# Nanobody variants against an MmcQ/YjbR family protein

The target is an MmcQ/YjbR family DNA-binding protein from Acidobacteriota.

Target sequence: MNFDTVRNIGLRLPGVEESTAYGQPALKIHGKLLACLPAHRSAEPASLVVCVDIHDRAELLAAAPDVYYVTEHYMAYSSVLVRLSRVTPDVLRDLLRMAHKFVTRNAAPRSPARKRRKLAPRK

Starting nanobody, numbered sequentially rather than by an antibody scheme: EVQLVESGGGLVQAGGSLRLFCAASGFDVEDYAMAWLRQAPGKRREWVADIRTSGSTTYADSVKDRFTISRDNAKNTVSLQMNSLKPEDTAIYFCARAYPALSPERLRTEEGYRYWGQGTQVTVSS

Backbone model:
């Protein structure tokens, strides 16, 4: 699975647009990060950063540690790393719908620079 | 607090129909894969049907074309329409919410499910 598939699935969700985050392909909703290719060297090749709350991350990590992971660098952010070789389109749809709910549920807009830095920090 | 409450079970003649309901609270049913599983006396709990967040459904071979899982997002319920019932469908039926974003293989096992209702008894007489 590659970013083309991630983009095609993500763009079907309300308000999602293709963008960039720190020079990496990204999906955003009204300037807020939904998902992106990781920019930090701690991420494995062919990984995706997906924005989820930390409780959902804990459930994902517990249920499927062969698919989902987090590194020390990414631990502080509301996101999970996803091994794209280990997901199917059905799994990716479920994950992106969950992320979409998380990102759109946040009431107050945050600075895009701060939000991007916390969710997809620069190398 | 996540709660799931099943209803609609009972005694029915073979060939009959029954509709089970699962009322969910503490979360929106549209946000998680939901399933029905069943446990016959002396047997392990088995997956019957699931519905993913997309609305896509899958069924165990033993119930395919006889059972239909559906959800009502406005009422926050999941349903199982059971037609052409057989004595071997006799079991306690459980509504369950999956861990997020699981593979189809994981959804077919009870280990894929984090939250469970208390179950409702379905008895099919010959």
């Amino acid at each position: 699975m590659n970013f083309d598939t991630v983009r095609n699935i993500g763009l079907r969700l309300p308000g999602v647009e293709e963008s960039t985050a720190y020079g990496q392909p990204a999906l955003k909703i009204h300037g807020k990060l939904l998902a992106c290719l990781p920019a930090h060297r701690s991420a494995e090749p062919a990984s995706l950063v997906v924005c989820v709350d930390i409780h959902d991350r804990a459930e994902l990590l517990a249920a499927a540690p062969d698919v989902y992971y987090v590194t020390e660098h990414y631990m502080a952010y509301s996101s999970v790393l996803v091994r794209l070789s280990r997901v199917t389109p059905d799994v990716l749809r479920d994950l992106l719908r969950m992320a979409h709910k998380f990102v759109t549920r946040n009431a107050a807009p945050r600075s895009p620079a701060r939000k991007r830095r916390k969710l997809a920090p620069r190398k | 607090e996540v709660q799931l409450v099943e209803s609609g079970g009972g005694l029915v003649q073979a060939g009959g129909s029954l509709r089970l309901f699962c009322a969910a609270s503490g979360f929106d049913v549209e946000d998680y894969a939901m399933a029905w599983l069943r446990q016959a006396p002396g047997k392990r709990r088995e997956w019957v049907a699931d519905i993913r967040t997309s609305g896509s459904t899958t069924y165990a071979d033993s119930v395919k074309d006889r059972f239909t899982i559906s959800r009502d997002n406005a009422k926050n319920t999941v349903s199982l329409q059971m037609n052409s019932l057989k004595p071997e469908d006799t079991a306690i039926y459980f509504c369950a919410r999956a861990y997020p974003a699981l593979s189809p293989e994981r959804l077919r096992t009870e280990e894929g499910y984090r939250y469970w209702g208390q179950g409702t008894q379905v008895t099919v007489s010959s």

All structures and binding changes here are computed predictions for each variant, not measurements.

## 1. p.Leu102Asp

Leu102, in the binder's CDR3 loop, grazes target Ala63 and Val91. Is the p.Leu102Asp variant predicted to bind less or more avidly than the starting design?

Result: Less avidly, so the starting design stays. No reliable binding pose emerges. A carboxylate is probably unwelcome beside these nonpolar target residues.

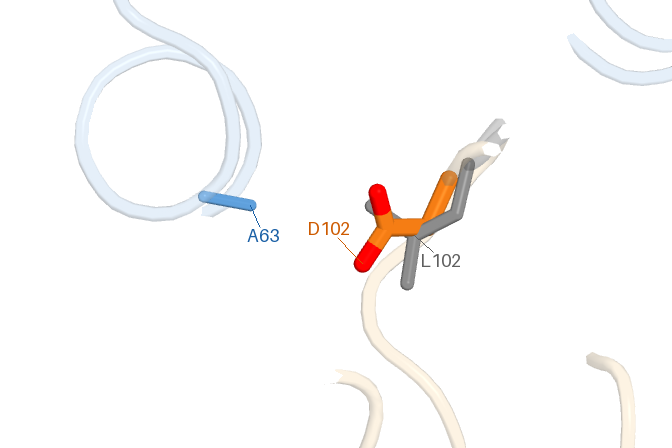
The p.Leu102Asp site, with the old side chain in gray, the new one in orange and target Ala63 in blue. Dashes in these pictures mark polar contacts in a single prediction; some don't hold up in repeat predictions, and the text doesn't count them.

## 2. p.Ser54Gly

Binder Ser54, in CDR2, lightly touches target Asp94 and Arg97. Does p.Ser54Gly strengthen predicted binding?

Result: No, it stays about the same, and serine is kept. Glycine still brushes target Arg97, and the serine hydroxyl seems to contribute little.

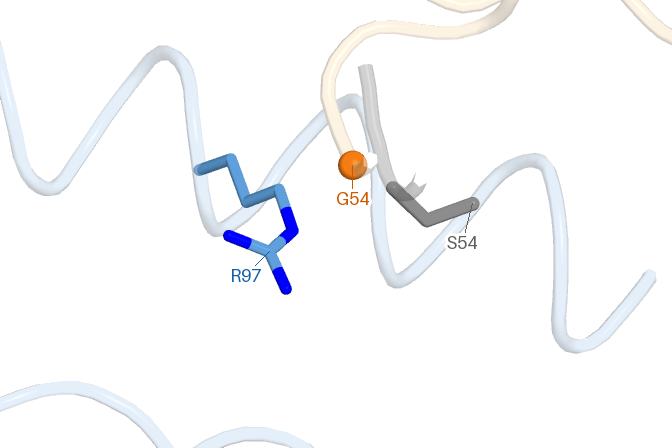
The p.Ser54Gly site with target Arg97.

## 3. p.Pro100Thr

Binder Pro100, in CDR3, rests against target Glu59, Leu60 and Met98. Is p.Pro100Thr predicted to make a poorer binder than the best design so far?

Result: Yes, a poorer binder, so proline stays. Threonine holds only Met98, although binder Arg106 gains a salt bridge to target Asp66. The lost packing probably outweighs that gain.

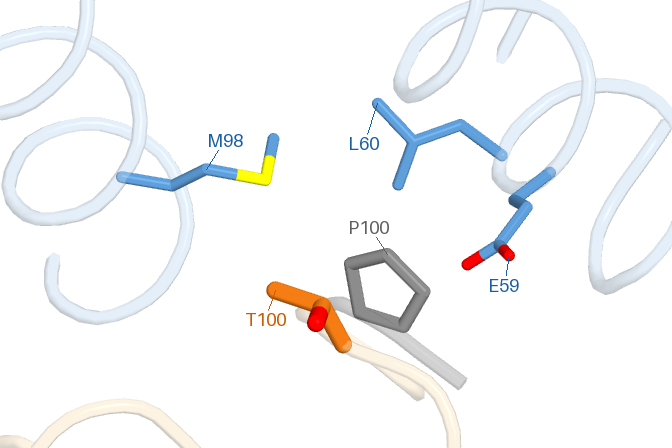
The p.Pro100Thr site with target Glu59, Leu60 and Met98.

## 4. p.Thr53Lys

Binder Thr53, in CDR2, hydrogen-bonds to target Asp94. Does the p.Thr53Lys variant retain, exceed or fall short of the predicted binding of the best design so far?

Result: It retains it, but is not adopted. Lysine bonds to the Asp94 backbone, while binder Arg52 loses its packing against target Asp90 and Asp94 and its salt bridge to the latter. Extra positive charge near these acids may compensate.

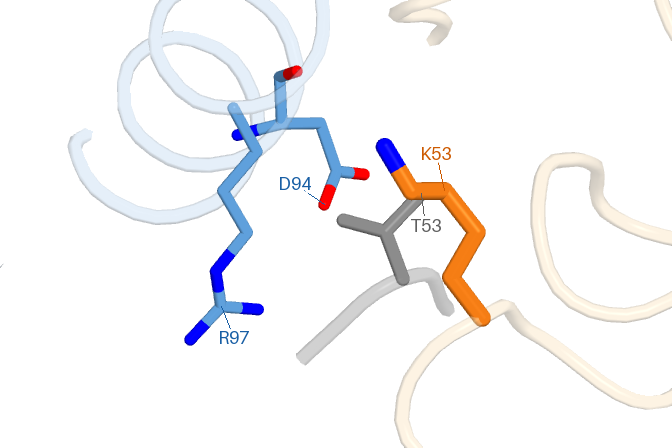
The p.Thr53Lys site with target Asp94 and Arg97.

## 5. p.Tyr115Arg

Binder Tyr115, in CDR3, just reaches target Glu59. Is it true that p.Tyr115Arg would impair predicted recognition?

Result: True, so tyrosine stays. Arginine finds no lasting partner. Binder Leu102 and Arg106 gain contacts, but binder Arg52 loses packing and binder Arg97 loses its salt bridge to target Glu59. The aromatic ring may help position its neighbors.

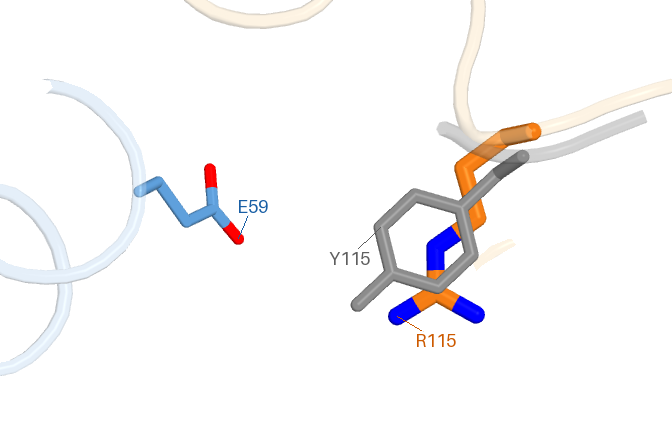
The p.Tyr115Arg site with target Glu59.

## 6. p.Asp31Ser

Binder Asp31, in CDR1, lies against target Lys101 and forms a salt bridge with it. Is the p.Asp31Ser variant expected to bind less or more avidly than the best design so far?

Result: About equally avidly, and aspartate is kept. Serine only skims Lys101, and binder Arg114 loses its bridge to target Glu59. A new hydrogen bond from binder Tyr32 to target Asp56 may offset these losses.

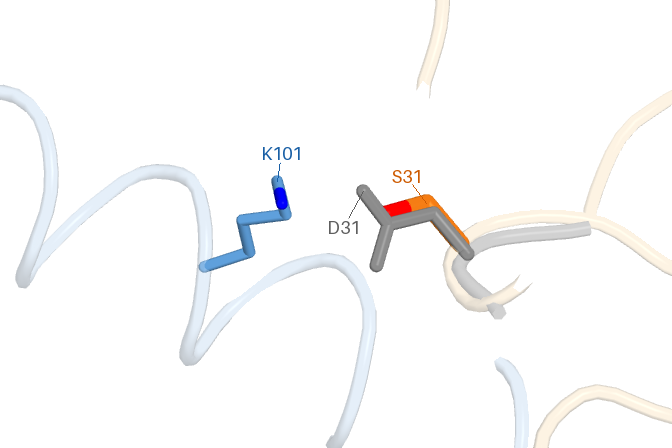
The p.Asp31Ser site with target Lys101.

## 7. p.Pro100Arg

Binder Pro100 contacts target Glu59, Leu60 and Met98. Does p.Pro100Arg strengthen modelled binding?

Result: No, it changes little, so proline remains. Arginine keeps Met98 and forms a salt bridge with target Asp56, while binder Arg52 lets go of target Asp90 and Asp94. Reaching Asp56 may repay the lost packing in a way threonine cannot.

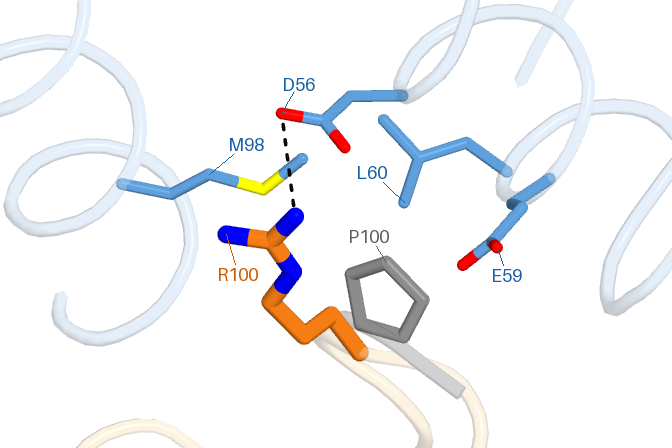
The p.Pro100Arg site with target Asp56, Glu59, Leu60 and Met98.

## 8. p.Asp28Gly

Binder Asp28, in CDR1, forms a salt bridge with target Lys101. Is the p.Asp28Gly variant predicted to be a poorer binder than the best design so far?

Result: No, an equivalent one, and it is set aside. Glycine makes no lasting contact, while binder Arg106 gains a bridge to target Asp66. Either the old bridge is worth little or the new one makes up for it.

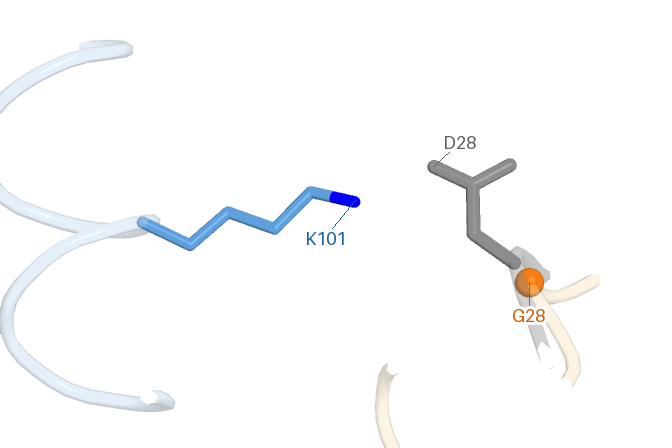
The p.Asp28Gly site with target Lys101.

## 9. p.Thr109His

Binder Thr109, in CDR3, has no consistent contact with the target. Does the p.Thr109His variant retain, exceed or fall short of the computed binding of the best design so far?

Result: It retains it, and threonine stays. Histidine also finds no partner. Binder Glu30 gains a bridge to target Lys101 and binder Tyr99 meets target Glu59, while binder Arg52 and Arg114 lose contacts. These shifts may cancel out.

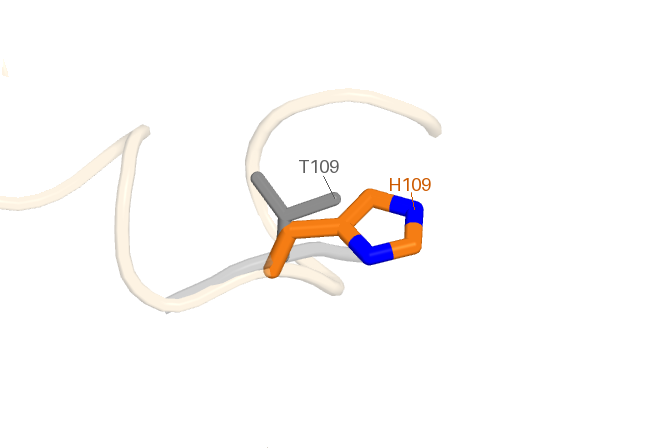
The p.Thr109His site, with no target residue near enough to draw.

## 10. p.Arg108Lys

Binder Arg108, in CDR3, does not engage the target steadily. Is it true that p.Arg108Lys would impair predicted recognition?

Result: Not true; it holds level, and arginine is kept. Lysine likewise makes no lasting contact. Being long and positive too, it plausibly fills the same role.

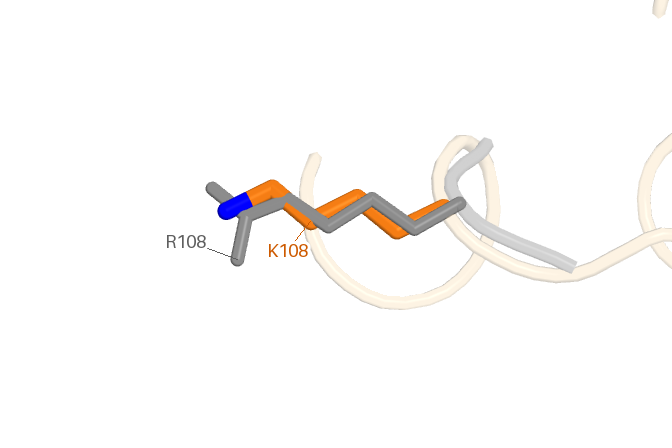
The p.Arg108Lys site, with no target residue close enough to show.

## 11. p.Asp28Glu

Binder Asp28 pairs its charge with target Lys101. Is the p.Asp28Glu variant predicted to bind less or more avidly than the best design so far?

Result: About equally avidly, so aspartate remains. The longer glutamate merely brushes Lys101. Together with the glycine variant, this suggests the salt bridge is dispensable.

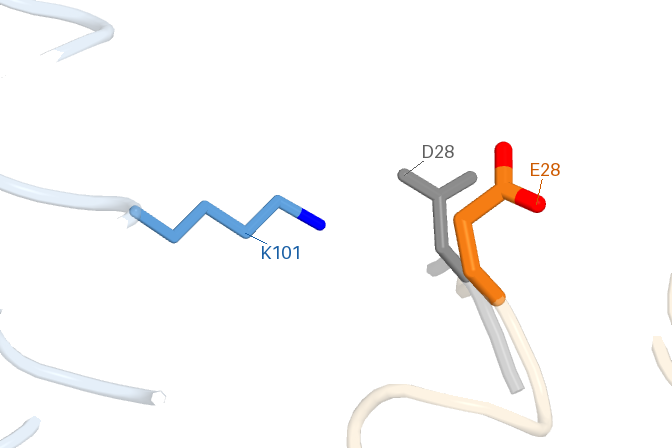
The p.Asp28Glu site with target Lys101.

## 12. p.Arg106Lys

Binder Arg106, in CDR3, hydrogen-bonds to the backbone of target Ala63. Does p.Arg106Lys strengthen predicted binding?

Result: No, it stays about the same, and arginine is retained. Lysine makes the same backbone bond, so either long, positive donor appears to serve.

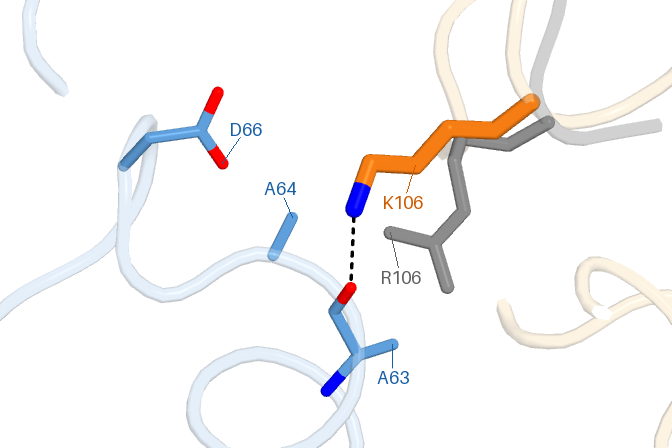
The p.Arg106Lys site with target Ala63, Ala64 and Asp66.

## 13. p.Arg114Lys

Binder Arg114, in CDR3, forms a salt bridge with target Glu59. Is the p.Arg114Lys variant expected to be a poorer binder than the best design so far?

Result: No, it is predicted to be better, and the substitution is carried forward. Lysine makes the same bridge, so the contacts do not explain the gain. Its smaller charged tip may fit more easily.

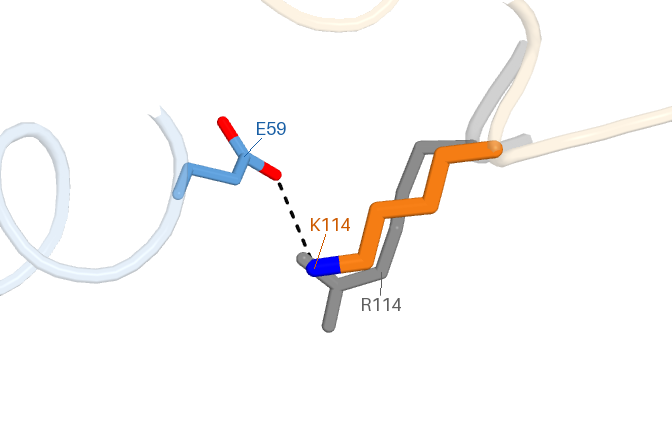
The p.Arg114Lys site with target Glu59.

## 14. p.Ser103Tyr

Binder Ser103, in CDR3, makes glancing contact with target Val91. Does the p.Ser103Tyr variant retain, exceed or fall short of the predicted binding of the best design so far?

Result: It falls short and is dropped. Tyrosine lies against target Thr88 and Val91 and hydrogen-bonds to the backbone of target Arg86. However, binder Arg52 loses its packing against target Asp90 and its bridge to Asp94. Accommodating the ring may cost more than its contacts return.

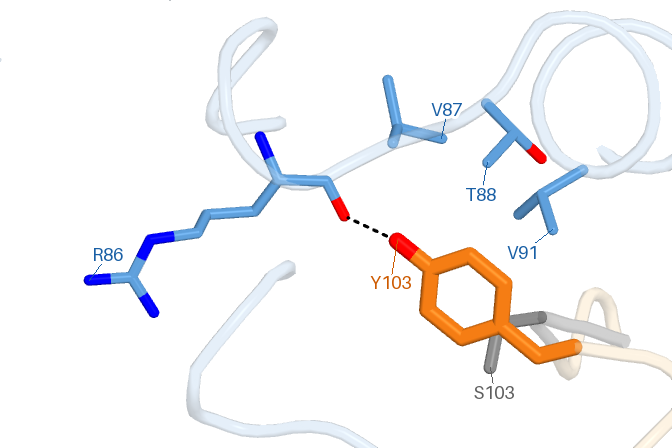
The p.Ser103Tyr site with target Arg86, Val87, Thr88 and Val91.

## 15. p.Ala101Asp

Binder Ala101, in CDR3, sits against target Leu95, and its backbone hydrogen-bonds to target Tyr68. Is it true that p.Ala101Asp would impair predicted recognition?

Result: True, and severely, so alanine stays. The binder can no longer be placed reliably on the target. Aspartate probably forces a larger, charged group into a tight, largely nonpolar spot beside the negative target Asp94.

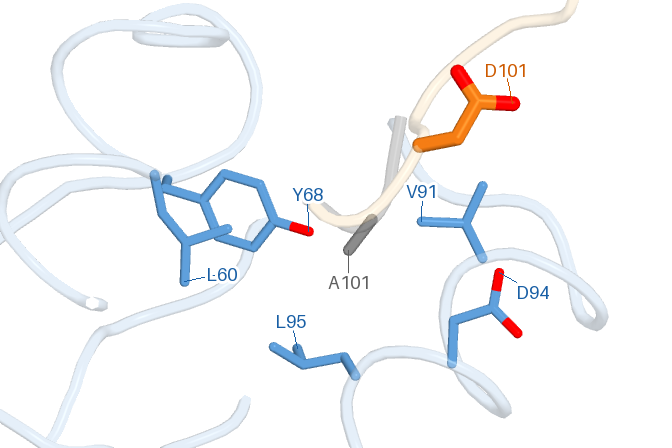
The p.Ala101Asp site with target Leu60, Tyr68, Val91, Asp94 and Leu95.

## 16. p.Tyr99Leu

Binder Tyr99, in CDR3, leans on target Ala63. Is the p.Tyr99Leu variant predicted to bind less or more avidly than the best design so far?

Result: Far more avidly, and the substitution is kept alongside p.Arg114Lys. Leucine nestles among target Asp56, Glu59, Leu60 and Met98, while binder Leu102 settles against Ala63. The branched side chain probably fits this helical surface better than a broad ring. That seems to outweigh three lost links: binder Arg52 to target Asp90, binder Thr53 to target Asp94, and binder Pro100 to target Glu59.

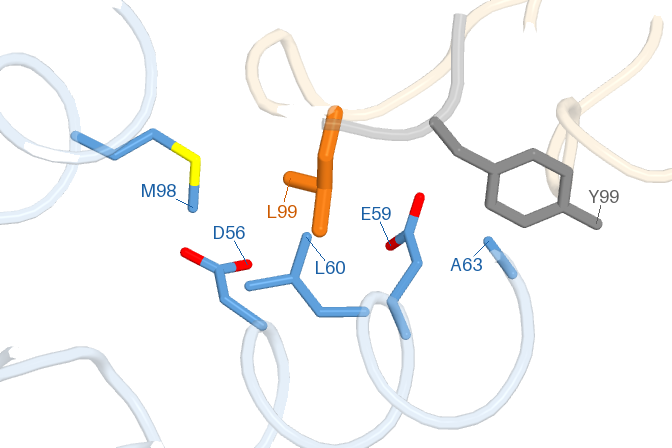
The p.Tyr99Leu site with target Asp56, Glu59, Leu60, Ala63 and Met98.

## 17. p.Arg108Gly

Binder Arg108 still has no regular partner on the target. Is the p.Arg108Gly variant predicted to be a poorer binder than the best design so far?

Result: Yes, far poorer, so arginine stays. Glycine makes no lasting contact either. Binder Lys114 takes over from binder Arg97 in bridging to target Glu59, and binder Thr53 regains its bond to target Asp94, which hardly explains so large a drop. Since lysine is tolerated in an earlier design, glycine may loosen CDR3 or remove a useful positive charge.

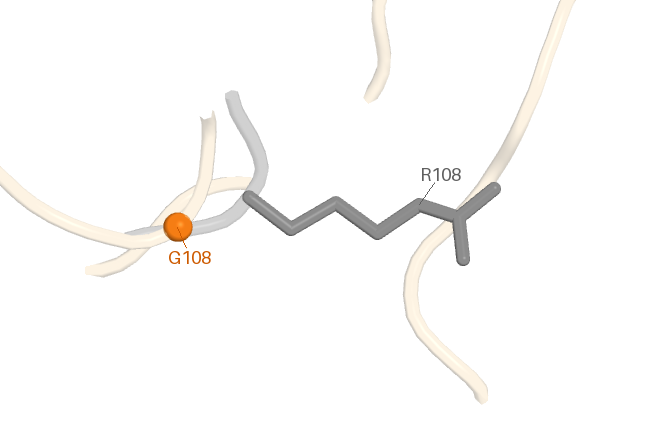
The p.Arg108Gly site, with no target residue near enough to appear.

## 18. p.Ala101Phe

Binder Ala101 now rests against target Asp94 and Leu95, keeping its backbone bond to target Tyr68. Does the p.Ala101Phe variant retain, exceed or fall short of the modelled binding of the best design so far?

Result: It falls far short and is discarded. No dependable pose is found. As both aspartate and nonpolar phenylalanine fare badly, limited space is the likely shared cause.

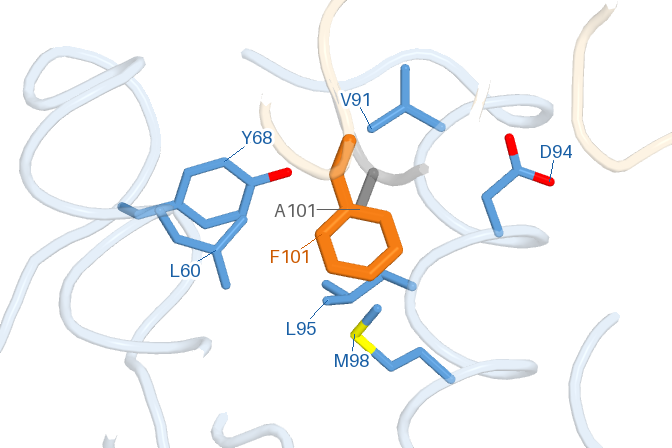
The p.Ala101Phe site with target Leu60, Tyr68, Val91, Asp94, Leu95 and Met98.

## The final design and what the target wants

The best design overall carries p.Tyr99Leu and p.Arg114Lys. It is predicted to bind far better than the start, with a confidently modelled interface.

Final sequence: EVQLVESGGGLVQAGGSLRLFCAASGFDVEDYAMAWLRQAPGKRREWVADIRTSGSTTYADSVKDRFTISRDNAKNTVSLQMNSLKPEDTAIYFCARALPALSPERLRTEEGYKYWGQGTQVTVSS

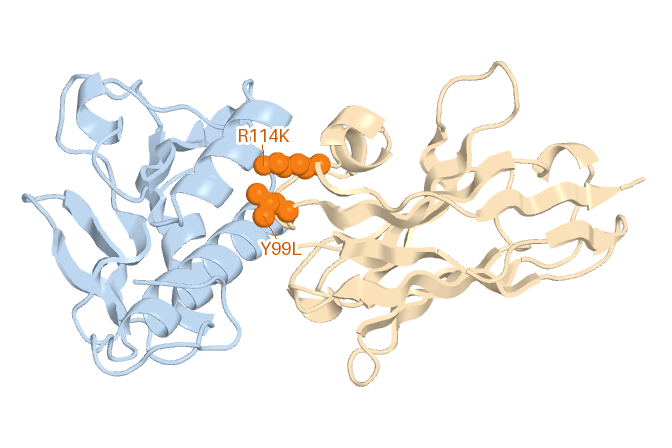
The final complex, with the target in pale blue, the binder in pale orange and the substituted side chains as orange spheres.

The predictions favor a compact, nonpolar stretch at binder positions 99 to 102, covering target Leu60, Ala63, Leu95 and Met98. Leucine at 99 brings the largest gain. Position 100 suits proline, or an arginine that reaches target Asp56. Position 101 appears to need a small side chain such as alanine, and 102 prefers leucine to an acid.

Around this core, they favor positive groups facing the target's acids: binder Arg52 at target Asp94, binder Arg106 at target Asp66, and binder Arg97 and Lys114 at target Glu59. The CDR1 salt bridges to target Lys101 seem individually expendable. Binder Tyr115 and a long, positive residue at 108 look worth keeping despite little direct contact.

In the binder, the predictions advise against acids at 101 or 102, bulky rings at 101 or 103, threonine at 100, glycine at 108 and arginine at 115.